# Minibinder substitutions against a DUF2203 domain-containing protein

The target was a bacterial DUF2203 domain-containing protein.

Target sequence: MSNDAGRRRSPAGSDRALGSSSLRSVDFPEGPPMFTIPEVNALIPTLNLIVAQQLREQSEIEQRLAELTQRIGRTPDTLELTSTDVPDVRRLKRELRERIRRYESGWQRVRALGGIVKDPQIGLVDFFGRVEGRPVWLCWRYGEDSLAYYHELDAGYRGRRPIRADIRRHLLN

Starting binder sequence: MRRRRISSELETVLEFNARRYLRRHGLPLEGVAEILRRILEESESAEEFWENFFRYVRRERRR

Predicted starting complex, target first:
């Protein structure tokens, strides 16, 4: 467990790689990029498109995995094709592998934009920023049309606070 | 460290299905990424993952 060179999962949907502890150097080796409120607001239309697709893909993956499990009589350990797979099982495995790759790629796109995916199930994405001169998480959830909340670095979604109108009008905080 | 038999694609799915379960049953999601990572590391199959996960869930419900 103490191996720092160990294999970390590529966790497209995992909080561990992107989650509440995302200030760690593994997420941003040179320190997290700093965002202003207008910079995040400019990203929101793109974030909405990506996250909408992520939520749909999540649902599709769940459905196909349940179907595959039923057909093979057990929860699968791998999606590798075998010579004994009947055509329906092969189709499900191939489709699942492709959907999972797209799902992982979608979260990578959010990370490439500078977002830390705190909860993929509800589309909760944080950006490192500042309010009143101190570092905070600028907090966005899928469906919110503008960046309206932040929370302290050691708090989560439930501890988020509204960005006051006077702070919002100072677009370069 | 013995080699796990769960493929990386399925680890991603197990994690988000476990999170969905916790959310649907009103169980805490704070700090869950680390807990699920440990359960994945301790599990050699998807079946073992679910056994370990539900053992964790039962402990959480006792609290």
């Amino acid at each position: 467990m103490s191996n720092d060179a160990g294999r970390r999962r590529s966790p497209a949907g995992s909080d561990r790689a992107l989650g509440s502890s995302s200030l760690r150097s593994v997420d941003f080796p040179e320190g997290p990029p700093m965002f202003t409120i207008p910079e995040v607001n400019a990203l929101i239309p793109t974030l909405n498109l990506i996250v909408a697709q992520q939520l749909r893909e999540q649902s599709e993956i769940e459905q196909r995995l349940a179907e595959l499990t039923q057909r093979i009589g057990r929860t699968p350990d791998t999606l590798e094709l075998t010579s004994t797979d009947v055509p329906d099982v092969r189709r499900l495995k191939r489709e699942l592998r492709e959907r999972i790759r797209r799902y992982e790629s979608g979260w990578q796109r959010v990370r490439a934009l500078g977002g830390i995916v705190k909860d993929p199930q509800i589309g909760l994405v944080d950006f490192f920023g500042r309010v009143e001169g101190r570092p905070v998480w600028l907090c966005w959830r899928y469906g919110e049309d503008s960046l309206a909340y932040y929370h302290e670095l050691d708090a989560g979604y439930r501890g988020r606070r509204p960005i006051r109108a006077d702070i919002r009008r100072h677009l370069l905080n | 460290m013995r080699r796990r038999r769960i493929s990386s694609e399925l680890e991603t799915v197990l994690e988000f299905n476990a999170r969905r379960y916790l959310r649907r049953h009103g169980l805490p999601l704070e700090g869950v990424a680390e807990i699920l990572r440990r359960i994945l590391e301790e599990s050699e199959s998807a079946e073992e993952f679910w056994e370990n996960f539900f053992r964790y869930v039962r402990r959480e419900r006792r609290r």

All structures and effects on binding described here were computed, and none was measured experimentally.

## R19M

Replacing R19 in the binder's first helix with methionine was predicted to be neutral. Arginine had rested against target Q121, whereas methionine only grazed it in a shifted pose, suggesting that the contact contributed little. The starting design remained the current lead.

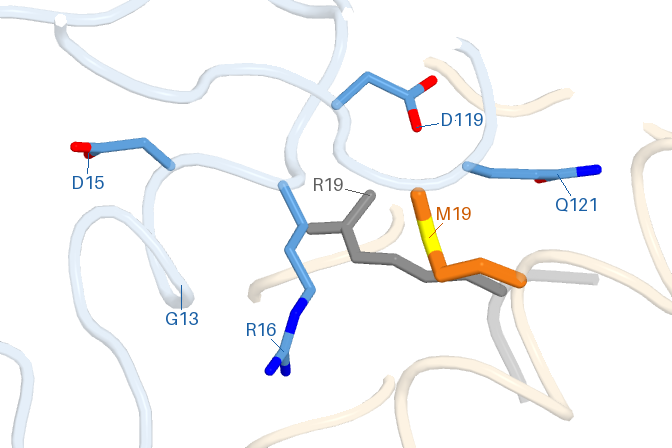
R19M near target D119 and Q121, with the old side chain in gray, the new one in orange and target residues in blue. In every panel, a dashed line is a polar contact in that particular model; the text counts only contacts that most of the models share.

## R20K

Predicted affinity was higher with lysine in place of the neighboring R20. Arginine had formed a salt bridge with E62, on a target helix, and a backbone hydrogen bond with target Q121. Lysine gave up that hydrogen bond but kept the salt bridge and, as the pose shifted, also packed against E62. The shorter positive side chain may have fitted this acidic site better. This candidate became the current lead.

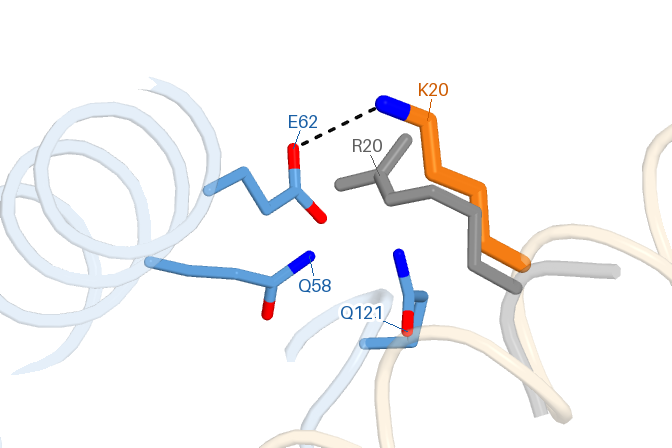
R20K with target Q58, E62 and Q121.

## R19Y

On the R20K background, tyrosine at binder position 19 had a strongly negative predicted effect. Arginine had made only glancing contact with target K118, D119 and Q121, yet the tyrosine candidate could not be placed reliably on the target. Those faint contacts did not explain so large a loss, and R19 was kept.

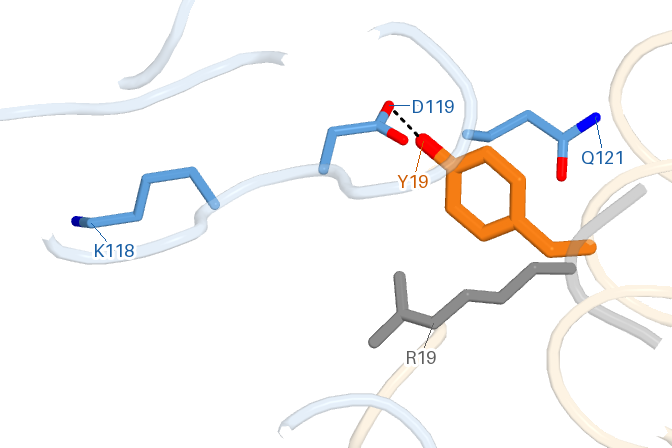
R19Y with target K118, D119 and Q121.

## R23M

The modelled interface deteriorated sharply when R23, further along the first helix, became methionine. Arginine had paired with D119 on a target strand and lain against target I122; with methionine, no dependable binding arrangement emerged. An uncharged side chain cannot keep a salt bridge, although this candidate alone did not establish that as the cause. It was set aside.

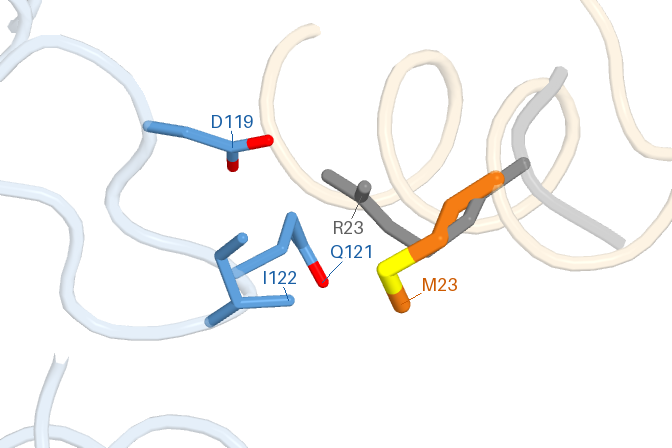
R23M with target D119, Q121 and I122.

## R23L

Leucine at the same position left predicted affinity about the same. It also gave up the salt bridge to target D119, but stayed against I122 in a shifted pose. Loss of charge alone therefore could not account for the methionine result, and branched leucine may have suited the hydrophobic I122 better than flexible methionine did. The current lead retained R23.

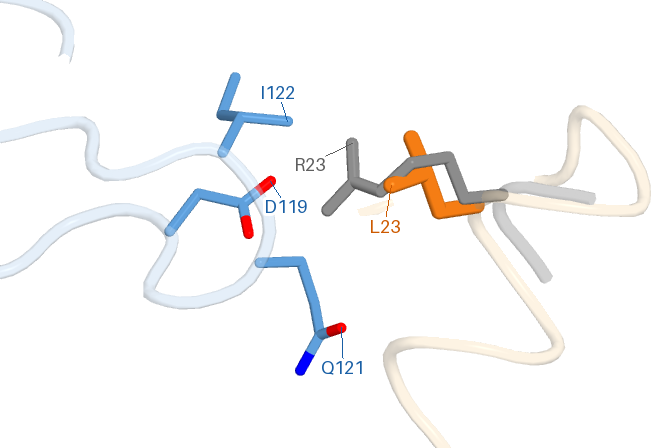
R23L with target D119, Q121 and I122.

## F16R

Arginine in place of F16, in the middle of the first helix, was predicted to be highly deleterious. The phenyl ring had nestled among target Q58, I61, E62 and Y103, while the arginine candidate had no reliable placement. A charged group was probably a poor match for the nonpolar surfaces of I61 and Y103. The substitution was dropped.

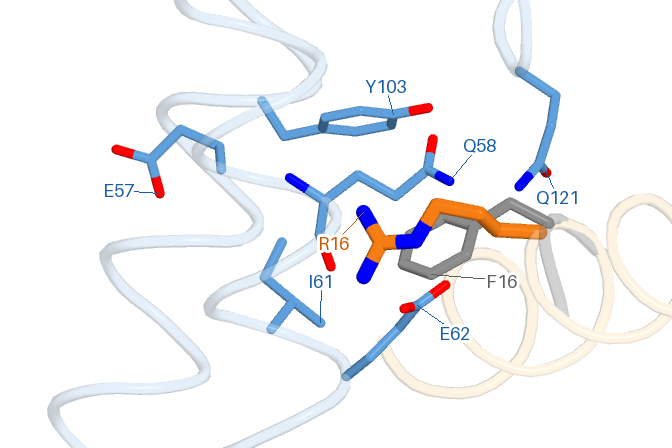
F16R laid onto the earlier design's pose, with target Q58, I61, E62 and Y103.

## R5V

Changing R5, in the loop before the binder's first helix, to valine lowered predicted affinity. Arginine had only brushed target D77, whereas valine sat against it and the pose shifted. Closer contact may not have made up for removing a positive charge near an aspartate. R5 stayed.

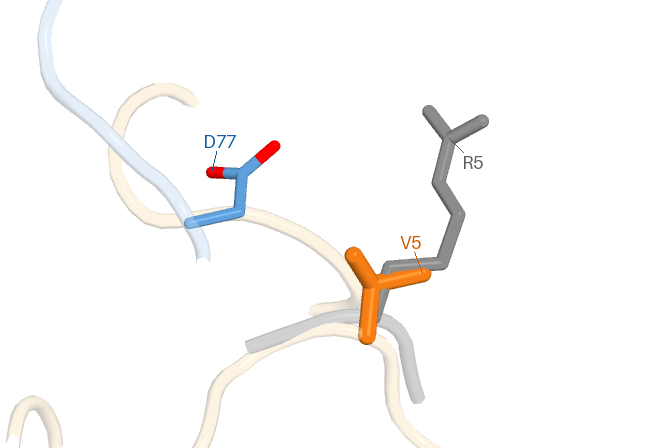
R5V beside target D77.

## R19K

The predicted effect of lysine at binder position 19 was negligible. The pose shifted, and arginine's light contacts with target K118, D119 and Q121 gave way to similarly light ones with G13 and Q121. Neither side chain appeared to anchor the binder, and the current lead was unchanged.

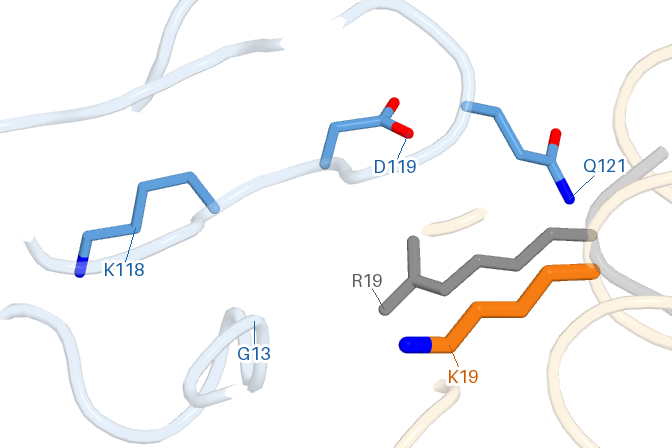
R19K with target G13, K118, D119 and Q121.

## F16Y

Predicted affinity was far lower with tyrosine replacing binder F16. Phenylalanine had fitted against target Q58, I61, E62 and Y103, but adding a hydroxyl left the binder's position uncertain. Together with F16R, this suggested a site with little tolerance for extra length or polarity. F16 was retained.

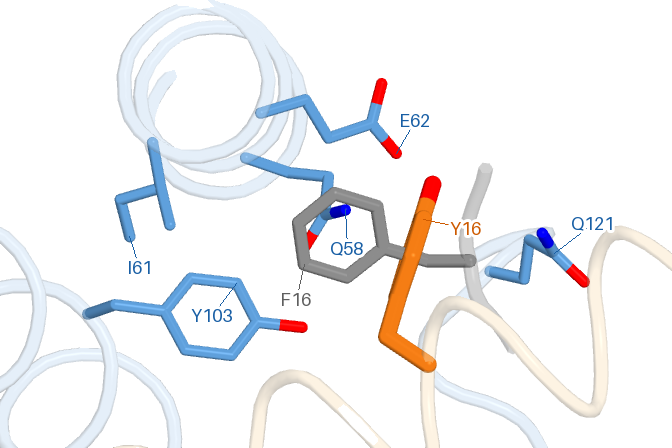
F16Y with target Q58, I61, E62 and Y103.

## R5K

Lysine at binder loop position 5 was predicted to be neutral. It skimmed target D77 and T78, much as arginine had skimmed D77. The contrast with valine suggested that a flexible, positive side chain mattered more here than close packing. The substitution was not carried forward.

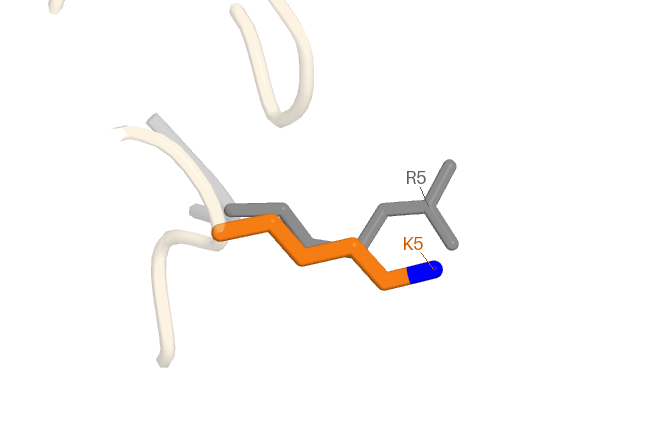
Close-up of R5K, with no target residue near enough to be drawn.

## L29M

Exchanging the binder loop residue L29 for methionine made little difference to predicted affinity. Both side chains only just reached target D119. The pose shifted and binder R19 gained a salt bridge with D119, but this brought no clear advantage over the current lead, which kept L29.

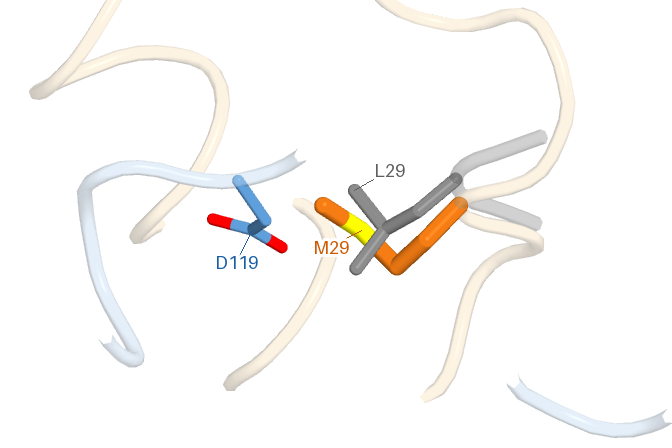
L29M near target D119.

## T12S

The predicted effect of trimming T12, in the first helix, to serine was negative. Threonine had both hydrogen-bonded to target E104 and leaned on target Y103. In a shifted pose, serine preserved the hydrogen bond but lost the packing, so threonine's methyl group probably provided useful contact with the aromatic ring. T12 remained.

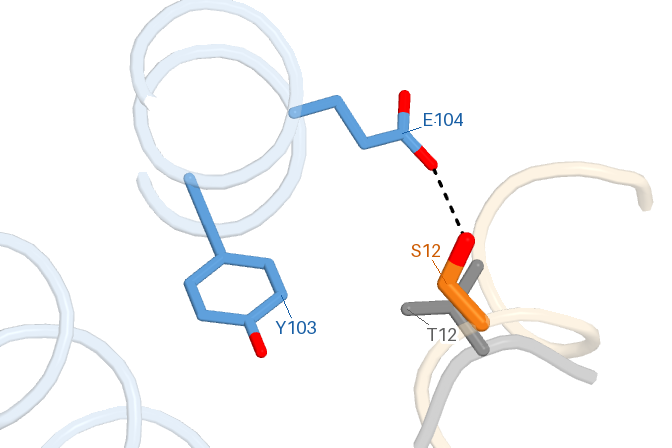
T12S with target Y103 and E104.

## N17L

The modelled interface improved greatly when leucine replaced N17 in the first helix. Asparagine had scarcely reached target E62 and L65, whereas leucine settled against E62. As the pose shifted, binder E9 gained packing with target L79 and R97, while binder V13 lost its packing with target L65, and binder F16 with target E62.

Leucine favors helices more than asparagine does and can cover the nonpolar stem of a glutamate. Either property, or the closer seating of E9, could have contributed. This candidate, carrying R20K and N17L, became the current lead.

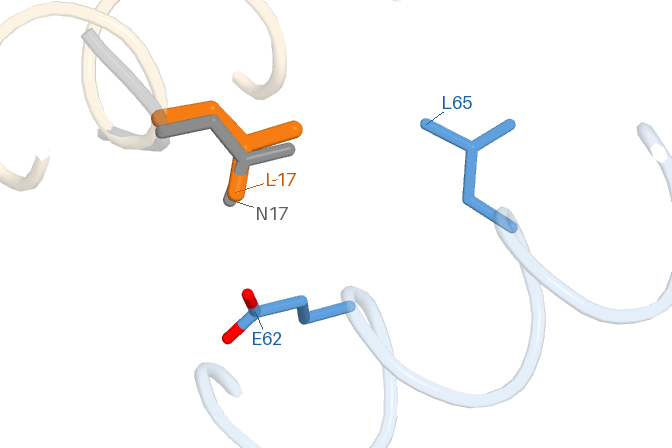
N17L with target E62 and L65.

## E9I

Isoleucine in place of E9, near the start of the first helix, was predicted to be severely deleterious. Glutamate had formed a salt bridge with target R97 while lying against L79, R97 and I100. The isoleucine candidate yielded no trustworthy complex, suggesting that hydrophobic bulk could not replace glutamate's reach and charge. It was rejected.

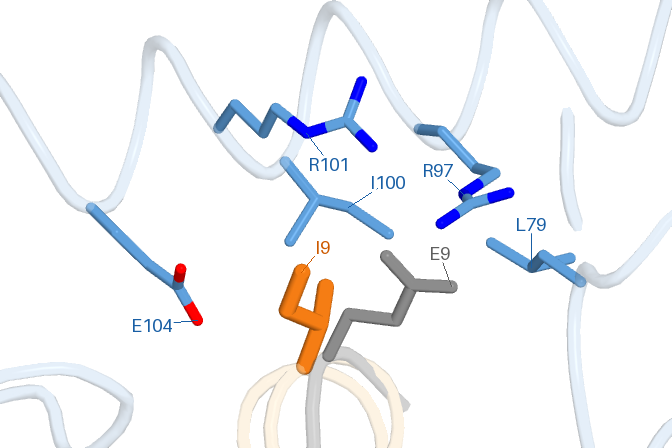
E9I laid onto the earlier design's pose, with target L79, R97 and I100.

## L10D

Predicted affinity hardly changed with aspartate at first-helix position 10. Leucine had covered the target loop from P76 to L79. Aspartate instead formed a salt bridge with target R97 and sat near the like-charged target E80, with the binder in a different pose. The result therefore did not show that the original loop contact could accept a charge. The current lead kept L10.

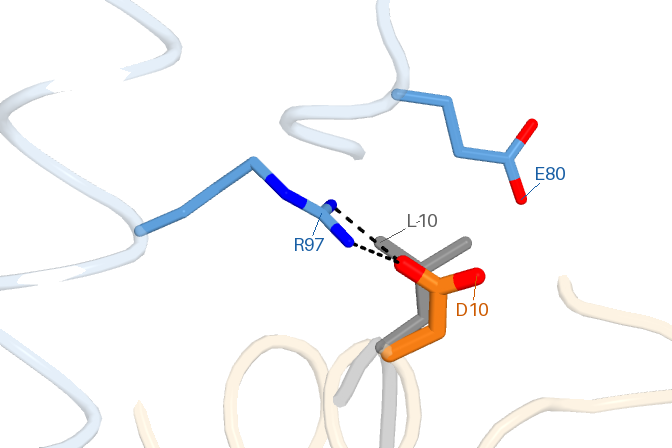
L10D with the old binder laid onto the new pose, beside target E80 and R97.

## E9P

Proline at binder position 9 gave a much lower predicted affinity. Glutamate's salt bridge to target R97 and its packing with L79, R97 and I100 gave way to a complex too uncertain to interpret. As with isoleucine, losing the acidic side chain was a plausible cause, and proline may also have constrained the backbone unfavorably. E9 stayed.

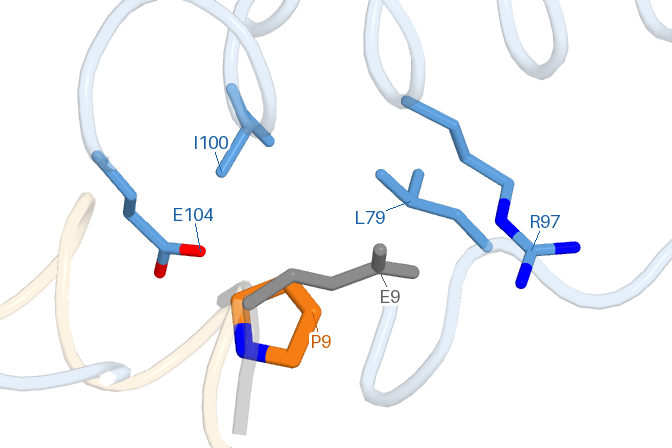
E9P laid onto the earlier design's pose, with target L79, R97 and I100.

## R19Y with R20K and N17L

On the current lead, which now included N17L, R19Y was predicted to be neutral. Arginine had only grazed target Q121; tyrosine lay against target L18, D119 and Q121 and hydrogen-bonded to D119. The pose shifted and binder R23 lost its hydrogen bond to Q121, possibly offsetting those gains. The substitution was not kept, but the contrast with the earlier R19Y candidate indicated that its predicted effect depended on the surrounding sequence.

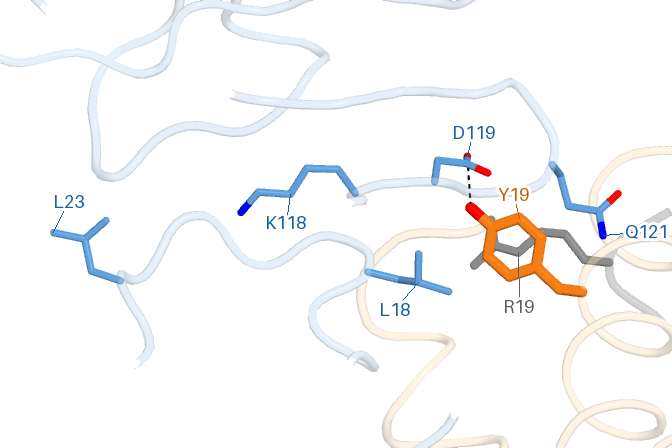
R19Y with target L18, D119 and Q121.

## F16I

With isoleucine replacing binder F16, predicted affinity was essentially unchanged. Isoleucine preserved the packing with target Q58, I61 and Y103, though not the backbone hydrogen bond to Q121. Binder T12, V13 and R19 gained contact with target I100, L65 and P120, respectively, while binder E9 lost its packing with target L79. Set beside arginine and tyrosine, this suggested that the site needed a nonpolar side chain but not necessarily a ring. F16 was kept.

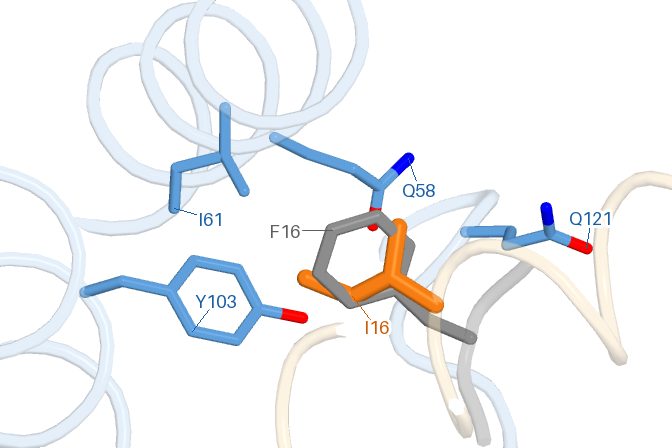
F16I with target Q58, I61, Y103 and Q121.

## The resulting design and what the predictions favored

The best design combined N17L and R20K, and its predicted affinity was far higher than that of the starting binder.

Final binder sequence: MRRRRISSELETVLEFLARKYLRRHGLPLEGVAEILRRILEESESAEEFWENFFRYVRRERRR

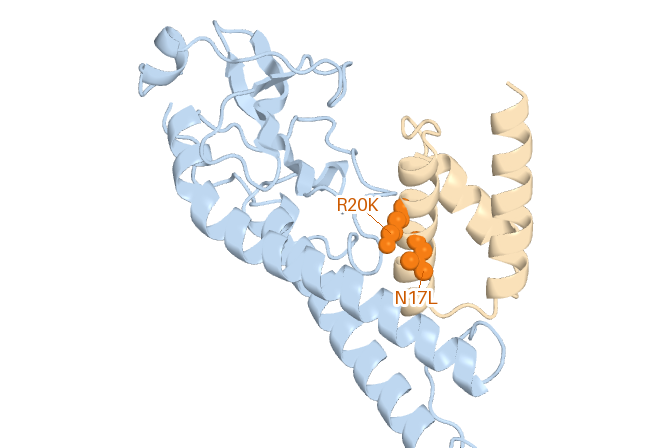
The whole final complex, with the target in pale blue, the binder in pale orange and the N17L and R20K side chains as orange spheres.

The binder's first helix carried most of the modelled interface. Binder S7, L10 and A46 held the target's T75–L79 loop, and binder V13 met target I61 and I100, although S7, V13 and A46 were never varied. Binder position 23 accepted arginine or leucine, and no substitution at position 19 or 29 offered a predicted gain.

The predictions favored a binder with glutamate at position 9 facing target R97, threonine at 12 against target Y103 and E104, and nonpolar phenylalanine or isoleucine at 16 against target I61 and Y103. Around target E62 they favored leucine at 17 and lysine at 20, and near target D77 a positive side chain at 5. They argued against isoleucine or proline at 9, serine at 12, longer polar or charged side chains at 16, valine at 5 and methionine at 23, and against tyrosine at 19 in the absence of N17L.